The target is a TerB family tellurite resistance protein from Aureibaculum.

Target sequence: MENKEPNWTKNELKIYILLLCANADSKIKKKELKLIKSSADPTTFKPIYKEFKNDDEDTRFDKIEYVIGKHEYTHEELNDLKRDVFKIFNSDDKFVTNERYLEKVLDNILY

Starting minibinder sequence: DEEEKERINKALKRAVKYMRKNGASEKAIEEVKEFKEENKNPGVVYFMLVLTIIFSLFAKKLQ

This is the structural model for those sequences.
């Protein structure tokens, strides 16, 4: 049974979030996986990816909410995360035409 | 198709819940609903809803 209160660092949380984003169409592509791996070493990435694959959707959001509550964030850190998410989004050409709408919605939420 | 529609509807409910919980305007919520209605690619819609949920959770960590 997975613990819904993980002790993730900010980097581990970012990896988990990027995996969730890349899995939006129920399959993580090799290009997306390569991008996510570049933000972590293998000793950090492998356990997070294994946990992600074992978690259901409700569990994934519960864990993310919990861990976000344990950390402090600046606007710059969230903009960095936004940029990493858009790298995943842009690696699949069929998402490109929607990027401006997504940016506008996220800016309304953050600001 | 029926399962995918249900997955998107569940994600929309979750997105609206978190947007409201974290102080998002009704204008922002309406824009998310309009995006869902205007887009026929379920992968794009789901991706957008996931990001809405996640960044709504982050919004309350900002001053």
């Amino acid at each position: 049974m997975e613990n819904k209160e993980p002790n993730w660092t900010k980097n581990e949380l970012k990896i988990y979030i990027l995996l969730l984003c890349a899995n939006a169409d129920s399959k993580i592509k090799k290009k997306e996986l390569k991008l996510i791996k570049s933000s972590a070493d293998p000793t950090t990435f492998k356990p997070i990816y294994k946990e992600f694959k074992n978690d259901d959707e409700d569990t994934r959001f519960d864990k993310i909410e919990y861990v976000i509550g344990k950390h402090e964030y600046t606007h710059e850190e969230l903009n960095d995360l936004k940029r990493d998410v858009f790298k995943i989004f842009n690696s699949d050409d069929k998402f490109v035409t929607n990027e401006r709408y997504l940016e506008k919605v996220l800016d309304n939420i953050l600001y | 198709d029926e399962e995918e529609k249900e997955r998107i509807n569940k994600a929309l409910k979750r997105a609206v819940k978190y947007m409201r919980k974290n102080g998002a305007s009704e204008k922002a919520i309406e824009e998310v609903k309009e995006f869902k209605e205007e887009n026929k690619n379920p992968g794009v819609v789901y991706f957008m809803l996931v990001l809405t949920i996640i960044f709504s959770l982050f919004a309350k960590k900002l001053q």

All structures and binding effects here are computed predictions, not experimental findings.

Would the binder be a stronger or a weaker candidate with R14V and F58W? Its Arg14 forms a salt bridge with target Asp58 and rests on Phe61, while its Phe58 sits among target Ile17, Ile68, Tyr73, Leu78 and Leu81.

Weaker, the prediction suggests, so the starting design remains the parent sequence. In the binder, Trp58 meets the same partners, but Val14 makes no lasting contact. The lost charge pair or the bulkier ring could be responsible.

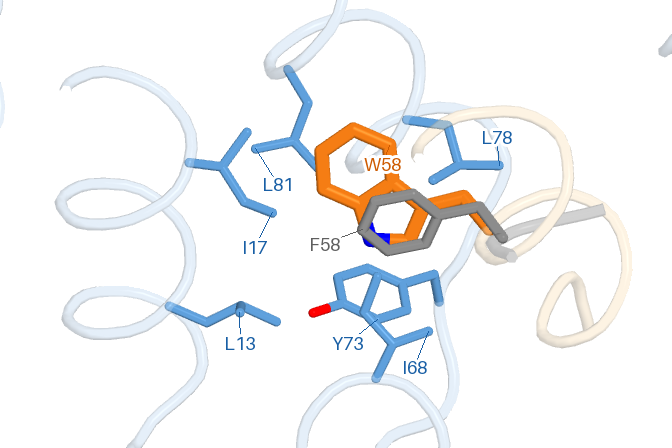
F58W, with the old side chain gray, the new one orange and target residues blue, including Ile17, Ile68 and Tyr73. The close-ups each come from a single predicted structure, whose polar contacts are dashed; the description keeps to bonds found in a majority of the models.

Does F47M improve, impair or maintain binding? Binder Phe47, on the third helix, lies against target Cys21, Ala24, Val85 and Phe89.

It is predicted to maintain binding, and is not kept. Methionine trades target Val85 for Phe95, so a flexible nonpolar chain apparently substitutes for the ring here.

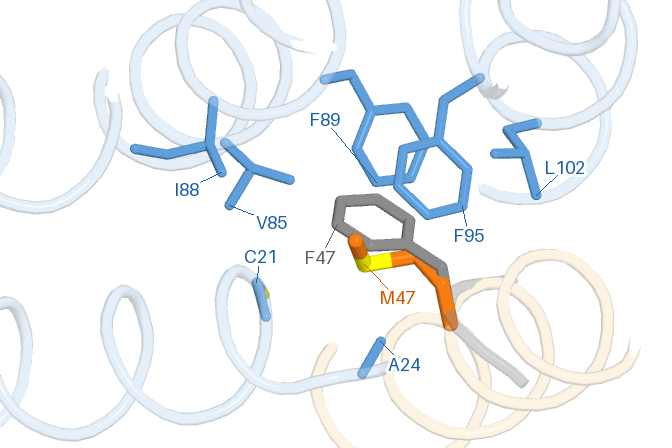
F47M among target Cys21, Ala24, Val85, Phe89 and Phe95.

How does L51I alter the interaction? Binder Leu51, a helical turn further along, touches target Val85 and Leu102.

The modelled interaction is about as favorable as before, and the parent sequence stays. Isoleucine keeps both partners and adds target Cys21 and Leu106, but these extra contacts bring no evident benefit.

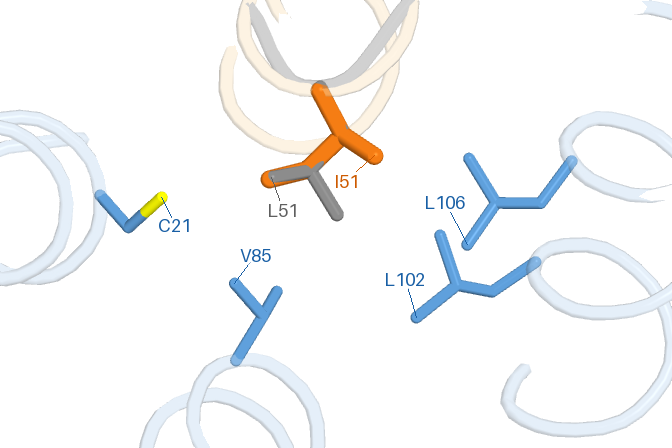
L51I beside target Cys21, Val85, Leu102 and Leu106.

Would S56G with F58V make a stronger or a weaker candidate? Binder Ser56 grazes target Ile109, and binder Phe58 occupies the hydrophobic patch around target Ile68.

Neither; the predictions are about equivalent, and the edits are dropped. Glycine still grazes target Ile109, while valine keeps Ile68, Tyr73 and Leu78 but loses Ile17 and Leu81. Binder Phe55 picks up target Leu78 and Val85, perhaps compensating.

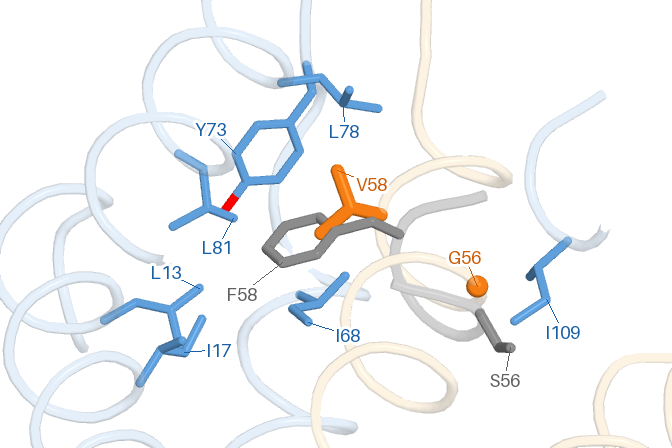
F58V and S56G with target Ile17, Ile68, Tyr73, Leu78 and Ile109.

Is F47Y likely to improve, impair or maintain binding? It adds a hydroxyl to the binder ring that meets target Cys21, Ala24, Val85 and Phe89.

Predicted binding is maintained, and the parent sequence is unchanged. Tyrosine hydrogen-bonds to the backbone of target Val85 and Phe89 and reaches Leu102. Binder Tyr18, however, loses its hold on target Glu65, which may offset the gain.

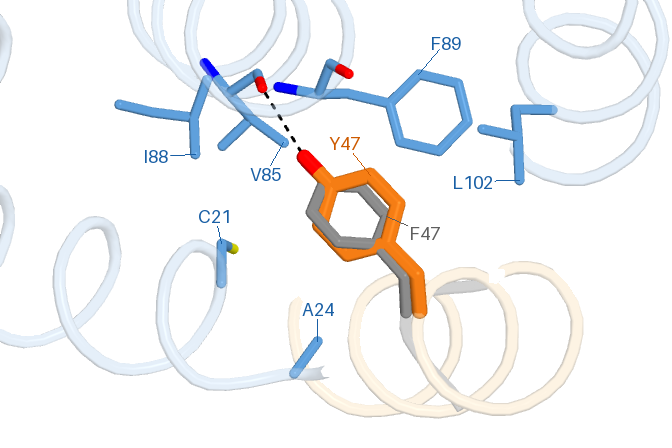
F47Y near target Cys21, Val85, Phe89 and Leu102.

What do Y46F and F47M together do to the interaction? Binder Tyr46 touches target Ala24 and hydrogen-bonds to Glu57, while binder Phe47 sits in the pocket by target Cys21 and Phe89.

They leave its predicted strength much the same, and neither is retained. Methionine again exchanges target Val85 for Phe95. Binder Phe46 keeps its neighbors without the hydrogen bond, a loss possibly balanced by a new salt bridge from binder Arg7 to target Glu57.

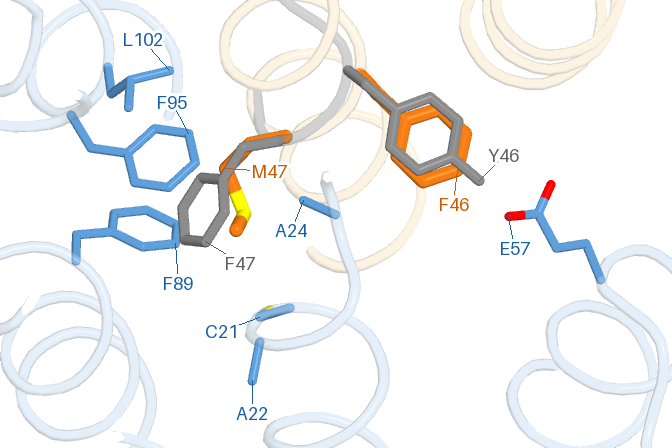
F47M and Y46F with target Cys21, Ala24, Glu57, Phe89 and Phe95.

Would a variant with G43L and S56Q bind more strongly or more weakly? Binder Gly43 only brushes target Ala24 and Phe95, as binder Ser56 does target Ile109.

Neither; it is modelled as roughly equivalent and is set aside. Leucine reaches target Asp25, Lys94 and Phe95, and glutamine leans on Ile109. Losses elsewhere, including the contact of binder Leu51 with target Leu102, may cancel these additions.

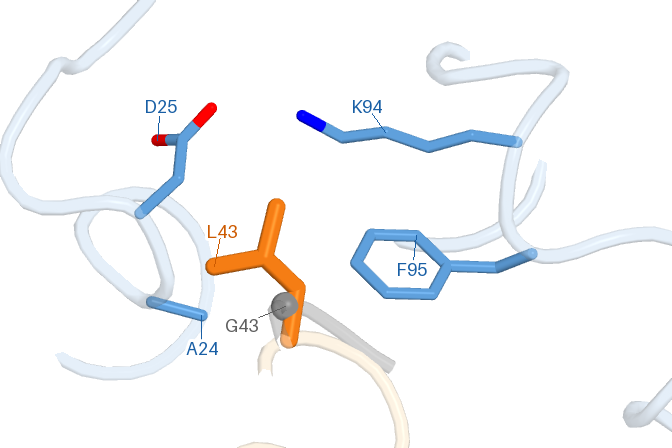
G43L next to target Ala24, Asp25, Lys94 and Phe95.

Do V50A and T52V improve, impair or maintain binding? Midway along the binder's third helix, Val50 touches target Leu20, and Thr52 touches target Ile109.

They are predicted to improve it, and both enter the parent sequence. Alanine now meets target Phe61, valine stays on target Ile109, and binder Arg7 gains a salt bridge with target Glu57. Swapping threonine's hydroxyl for a methyl plausibly suits its nonpolar partner, and alanine may let the helix settle differently, though neither edit is tested alone.

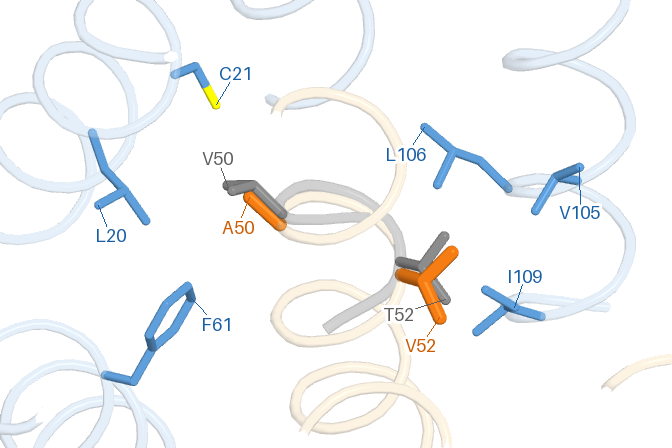
V50A and T52V with target Leu20, Phe61 and Ile109.

How do S56R and L57S change the interaction? Binder Ser56 skims target Ile109, and binder Leu57 lies across target Glu65 and Ile68.

The predicted interaction is diminished, so both are discarded. Arginine hydrogen-bonds to the backbone of target Ile109 and touches Leu110, while serine retains only Ile68. Reduced hydrophobic cover may be the cost, along with a lost salt bridge between binder Lys10 and target Asp58.

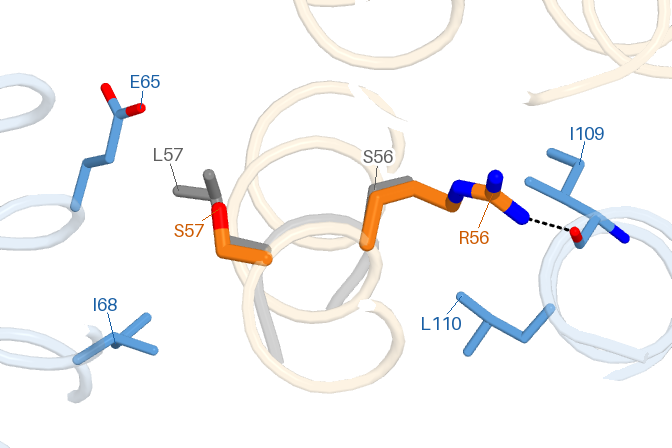
L57S and S56R beside target Glu65, Ile68, Ile109 and Leu110.

Would V44L with Y46F give a stronger or a weaker candidate? Binder Val44 contacts target loop residues Phe95 and Asn98, and binder Tyr46 contacts target Ala24 and hydrogen-bonds to Glu57.

Stronger, by prediction, and both edits are carried forward. Leucine extends to target Phe89, and phenylalanine gives up the hydrogen bond while adding target Leu20 and Phe61. Fuller nonpolar packing is a likely reason, though the credit cannot be divided.

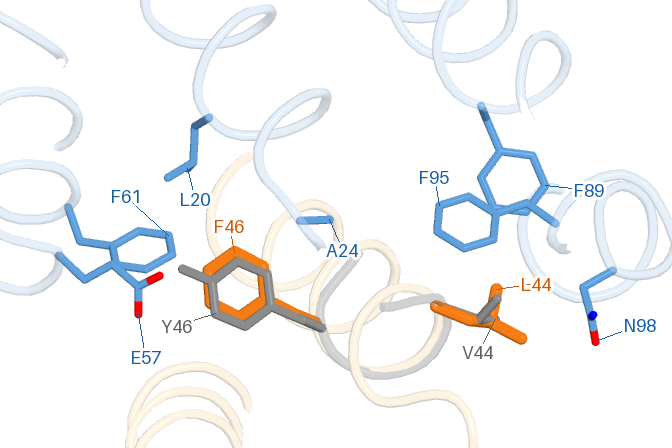
Y46F and V44L among target Leu20, Glu57, Phe61, Phe89 and Phe95.

Should F46L improve, impair or maintain binding? The binder's Phe46 now spans target Leu20, Ala24, Glu57 and Phe61.

It is expected to impair binding, so phenylalanine stays. Leucine reaches only target Ala24, and binder Arg7 loses its links to target Asn23 and Glu57. This site seems to need the reach and flat face of an aromatic ring.

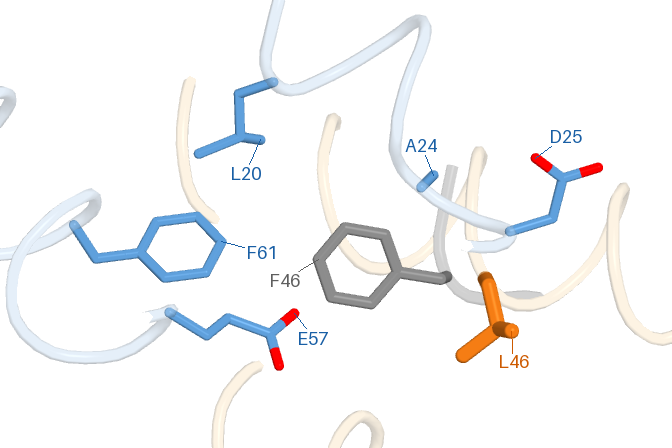
F46L with target Leu20, Ala24, Glu57 and Phe61.

How does K10R affect the interaction? Lys10, on the binder's first helix, forms a salt bridge with target Asp58.

Predicted binding is essentially unaltered, and lysine is kept. Arginine loses the bridge and only brushes target Glu57, suggesting that this charge pair contributes little.

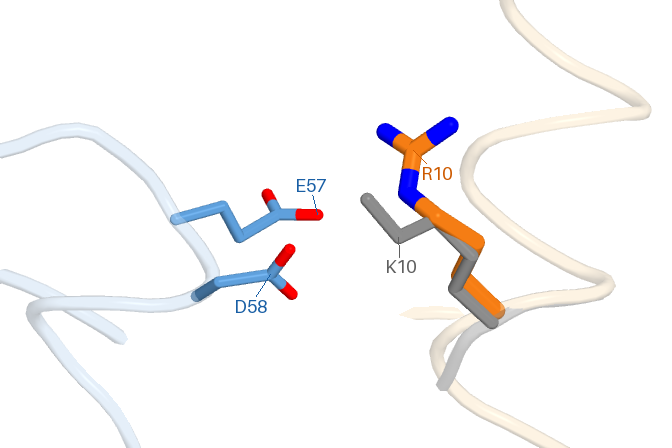
K10R near target Glu57 and Asp58.

Would L44Q and F47W strengthen or weaken the candidate? Binder Leu44 touches target Phe89, Phe95 and Asn98, while binder Phe47 nestles among target Cys21, Ala24, Val85, Ile88, Phe89 and Phe95.

They weaken predicted binding and are not adopted. Glutamine hydrogen-bonds to the backbone of target Lys94 but leaves Phe89. Tryptophan reaches target Phe86 and Leu102 instead of Ile88 and Phe95, and binder Leu51 loses target Leu102. Either the added polarity or crowding could explain the result.

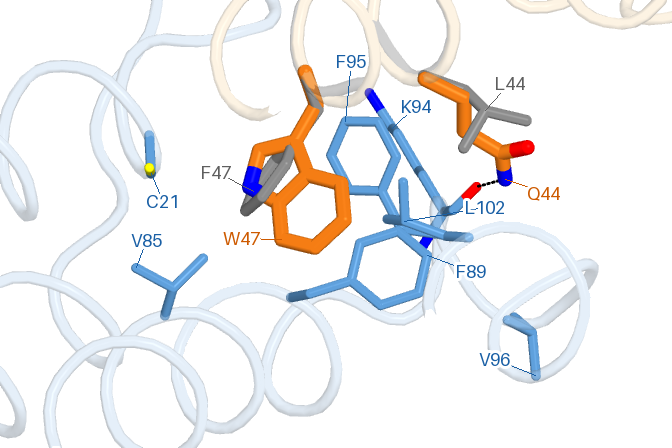
F47W and L44Q with target Val85, Phe89, Lys94, Phe95 and Leu102.

Is binding improved, impaired or maintained by F47I with L51I? Binder Phe47 fills the pocket lined by target Val85, Ile88 and Phe89, and binder Leu51 meets target Val85, Leu102 and Leu106.

Impaired, according to the prediction, and the parent sequence stands. Binder Ile51 keeps those partners, but Ile47 no longer reaches target Val85 or Ile88. Two side chains branching close to the backbone may fill this region less well, and also tend to favor a helix less.

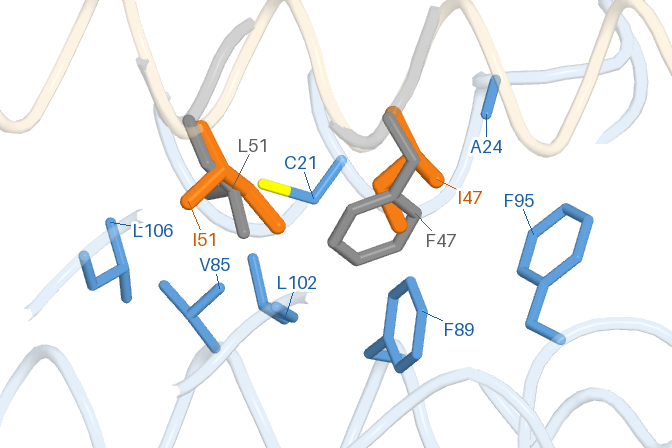
F47I and L51I among target Cys21, Val85, Phe89, Leu102 and Leu106.

What happens to the interaction with L57R and K61Y? Binder Leu57 rests on target Glu65 and Ile68, while binder Lys61 touches target Ile68 and Gly69 and hydrogen-bonds to the backbone of His71.

The modelled interaction is diminished, and the edits are dropped. The binder shifts position, with arginine bonding to target Glu72 and the backbone of Ile68 and His71, and the tyrosine's backbone to target His75 and Leu110. Binder Arg7 loses target Asn23, Ala24 and Glu57, so the new polar bonds apparently fail to repay the disturbed fit.

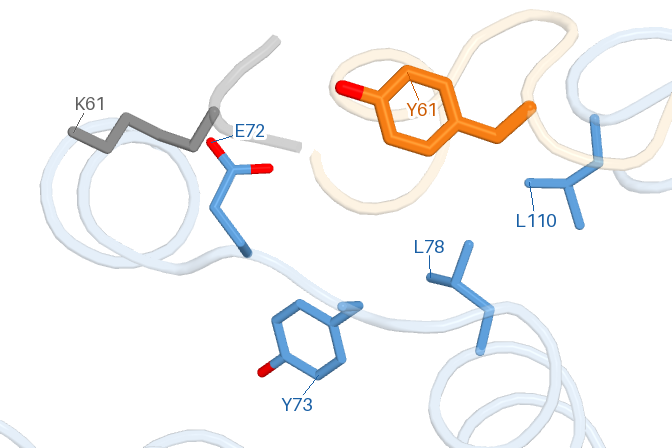
K61Y, with the old binder overlaid on the new pose, near target Glu72, Tyr73, Leu78 and Leu110.

Would the M48V variant be a stronger or a weaker candidate? Binder Met48, on the third helix, lies against target Leu102.

Stronger, the computation suggests, and the edit joins the parent sequence. Valine makes only glancing contact with target Phe89, Tyr101 and Leu102, and binder Phe35 loses target Asn98. The contacts do not explain the gain.

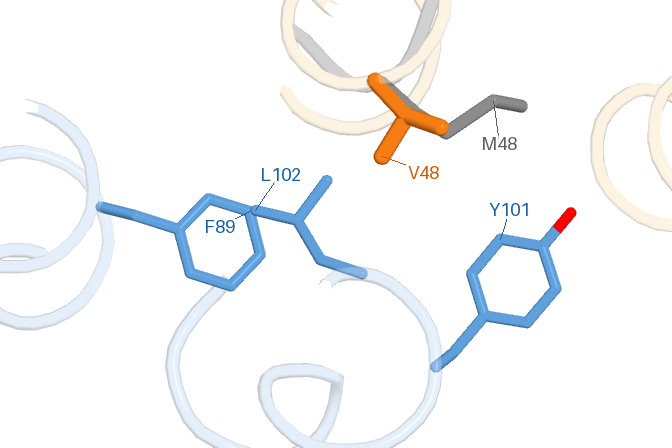
M48V beside target Phe89, Tyr101 and Leu102.

Do F47M and L62N improve, impair or maintain binding? Binder Phe47 sits in its pocket by target Val85, and binder Leu62, near the chain's end, touches target Thr74, His75 and Leu78.

They are predicted to impair it and are not kept. Methionine loses target Val85, and asparagine replaces leucine's packing with a hydrogen bond to the backbone of target Tyr73. Since F47M alone is neutral in the starting design, suspicion falls on L62N, although the parent sequence now differs.

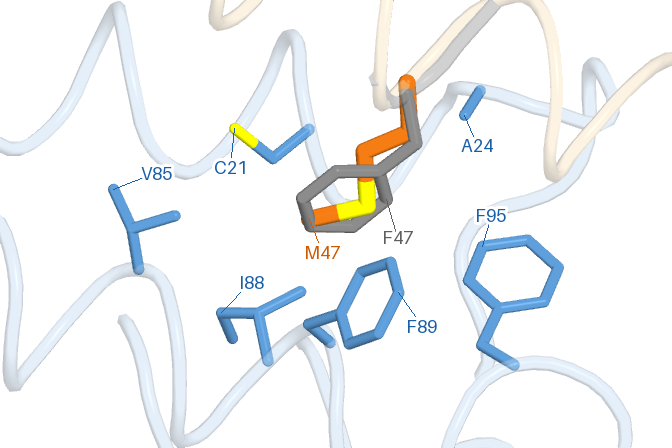
F47M among target Cys21, Val85, Ile88, Phe89 and Phe95.

How does combining F47M and L51I alter the interaction? Binder Phe47 and Leu51 both touch target Cys21 and Val85, with the leucine also reaching target Leu102 and Leu106.

The computed interaction is diminished, so the parent sequence stays. Methionine loses target Val85, and isoleucine loses target Cys21. Each edit alone is tolerated in the starting design, so either their effects compound or the intervening edits make the pocket less forgiving.

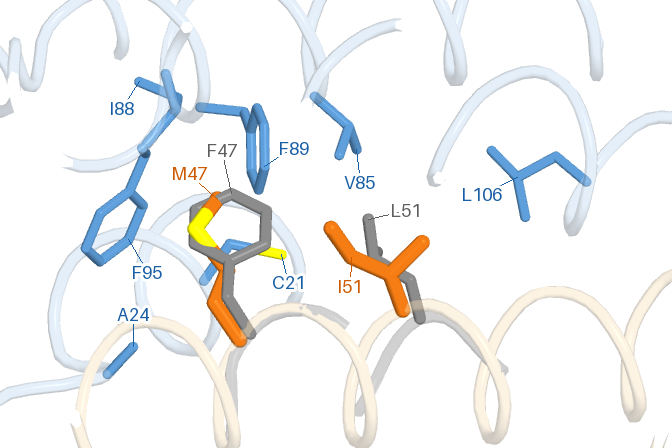
F47M and L51I with target Cys21, Val85, Phe89 and Leu106.

Would E31D with V52Y be a stronger or a weaker candidate? Glu31, on the binder's second helix, grazes target Tyr101, and binder Val52 rests on target Ile109.

Weaker, as modelled, and neither edit is retained. Aspartate still grazes target Tyr101, while tyrosine adds target Val105. Binder Leu51, Phe55 and Phe58 lose target Cys21, Lys82 and Leu13 respectively, hinting that the large ring disturbs how the helix sits.

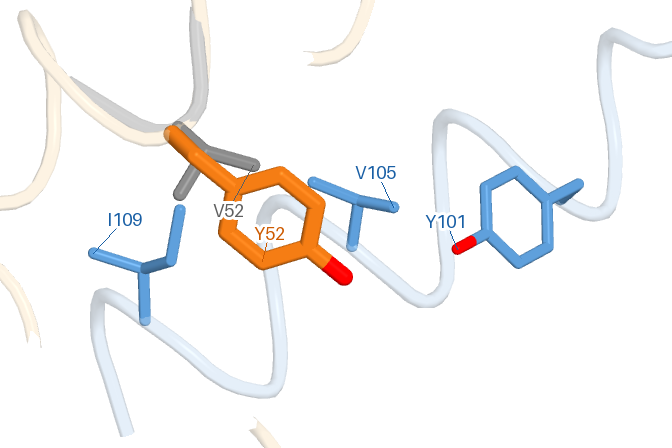
V52Y beside target Tyr101, Val105 and Ile109.

The best design overall carries V44L, Y46F, M48V, V50A and T52V, and is predicted to be a far better binder than the starting design.

Final sequence: DEEEKERINKALKRAVKYMRKNGASEKAIEEVKEFKEENKNPGLVFFVLALVIIFSLFAKKLQ

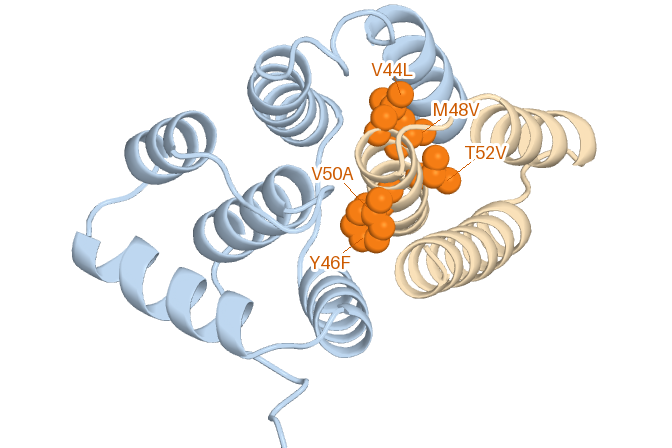
The final complex, with the target pale blue, the binder pale orange and side chains that differ from the start as orange spheres.

What does this target want from a binder?

The predictions favor a largely nonpolar third helix with side chains sized to fit. Binder Phe46 supplies a ring for target Leu20 and Phe61, while binder Leu44, Phe47 and Leu51 cover the region around target Cys21, Val85 and Phe89. Binder Ile53, Ile54, Phe55, Leu57, Phe58 and Leu62 extend the hydrophobic surface, and compact residues are favored at binder positions 48, 50 and 52. Around this core, binder Arg7 and Arg14 pair with the target's acidic Glu57, Asp58 and Asp62, and binder Tyr18 and Lys61 add hydrogen bonds.

The predictions disfavor replacing the ring at binder position 46 with leucine. Less certainly, because the evidence comes from paired edits, they disfavor polar residues at binder positions 44, 57 and 62, a bulky ring at 52, removing Arg14, and changing 47 and 51 together. Overall, they favor preserving hydrophobic fit over trading it for new hydrogen bonds.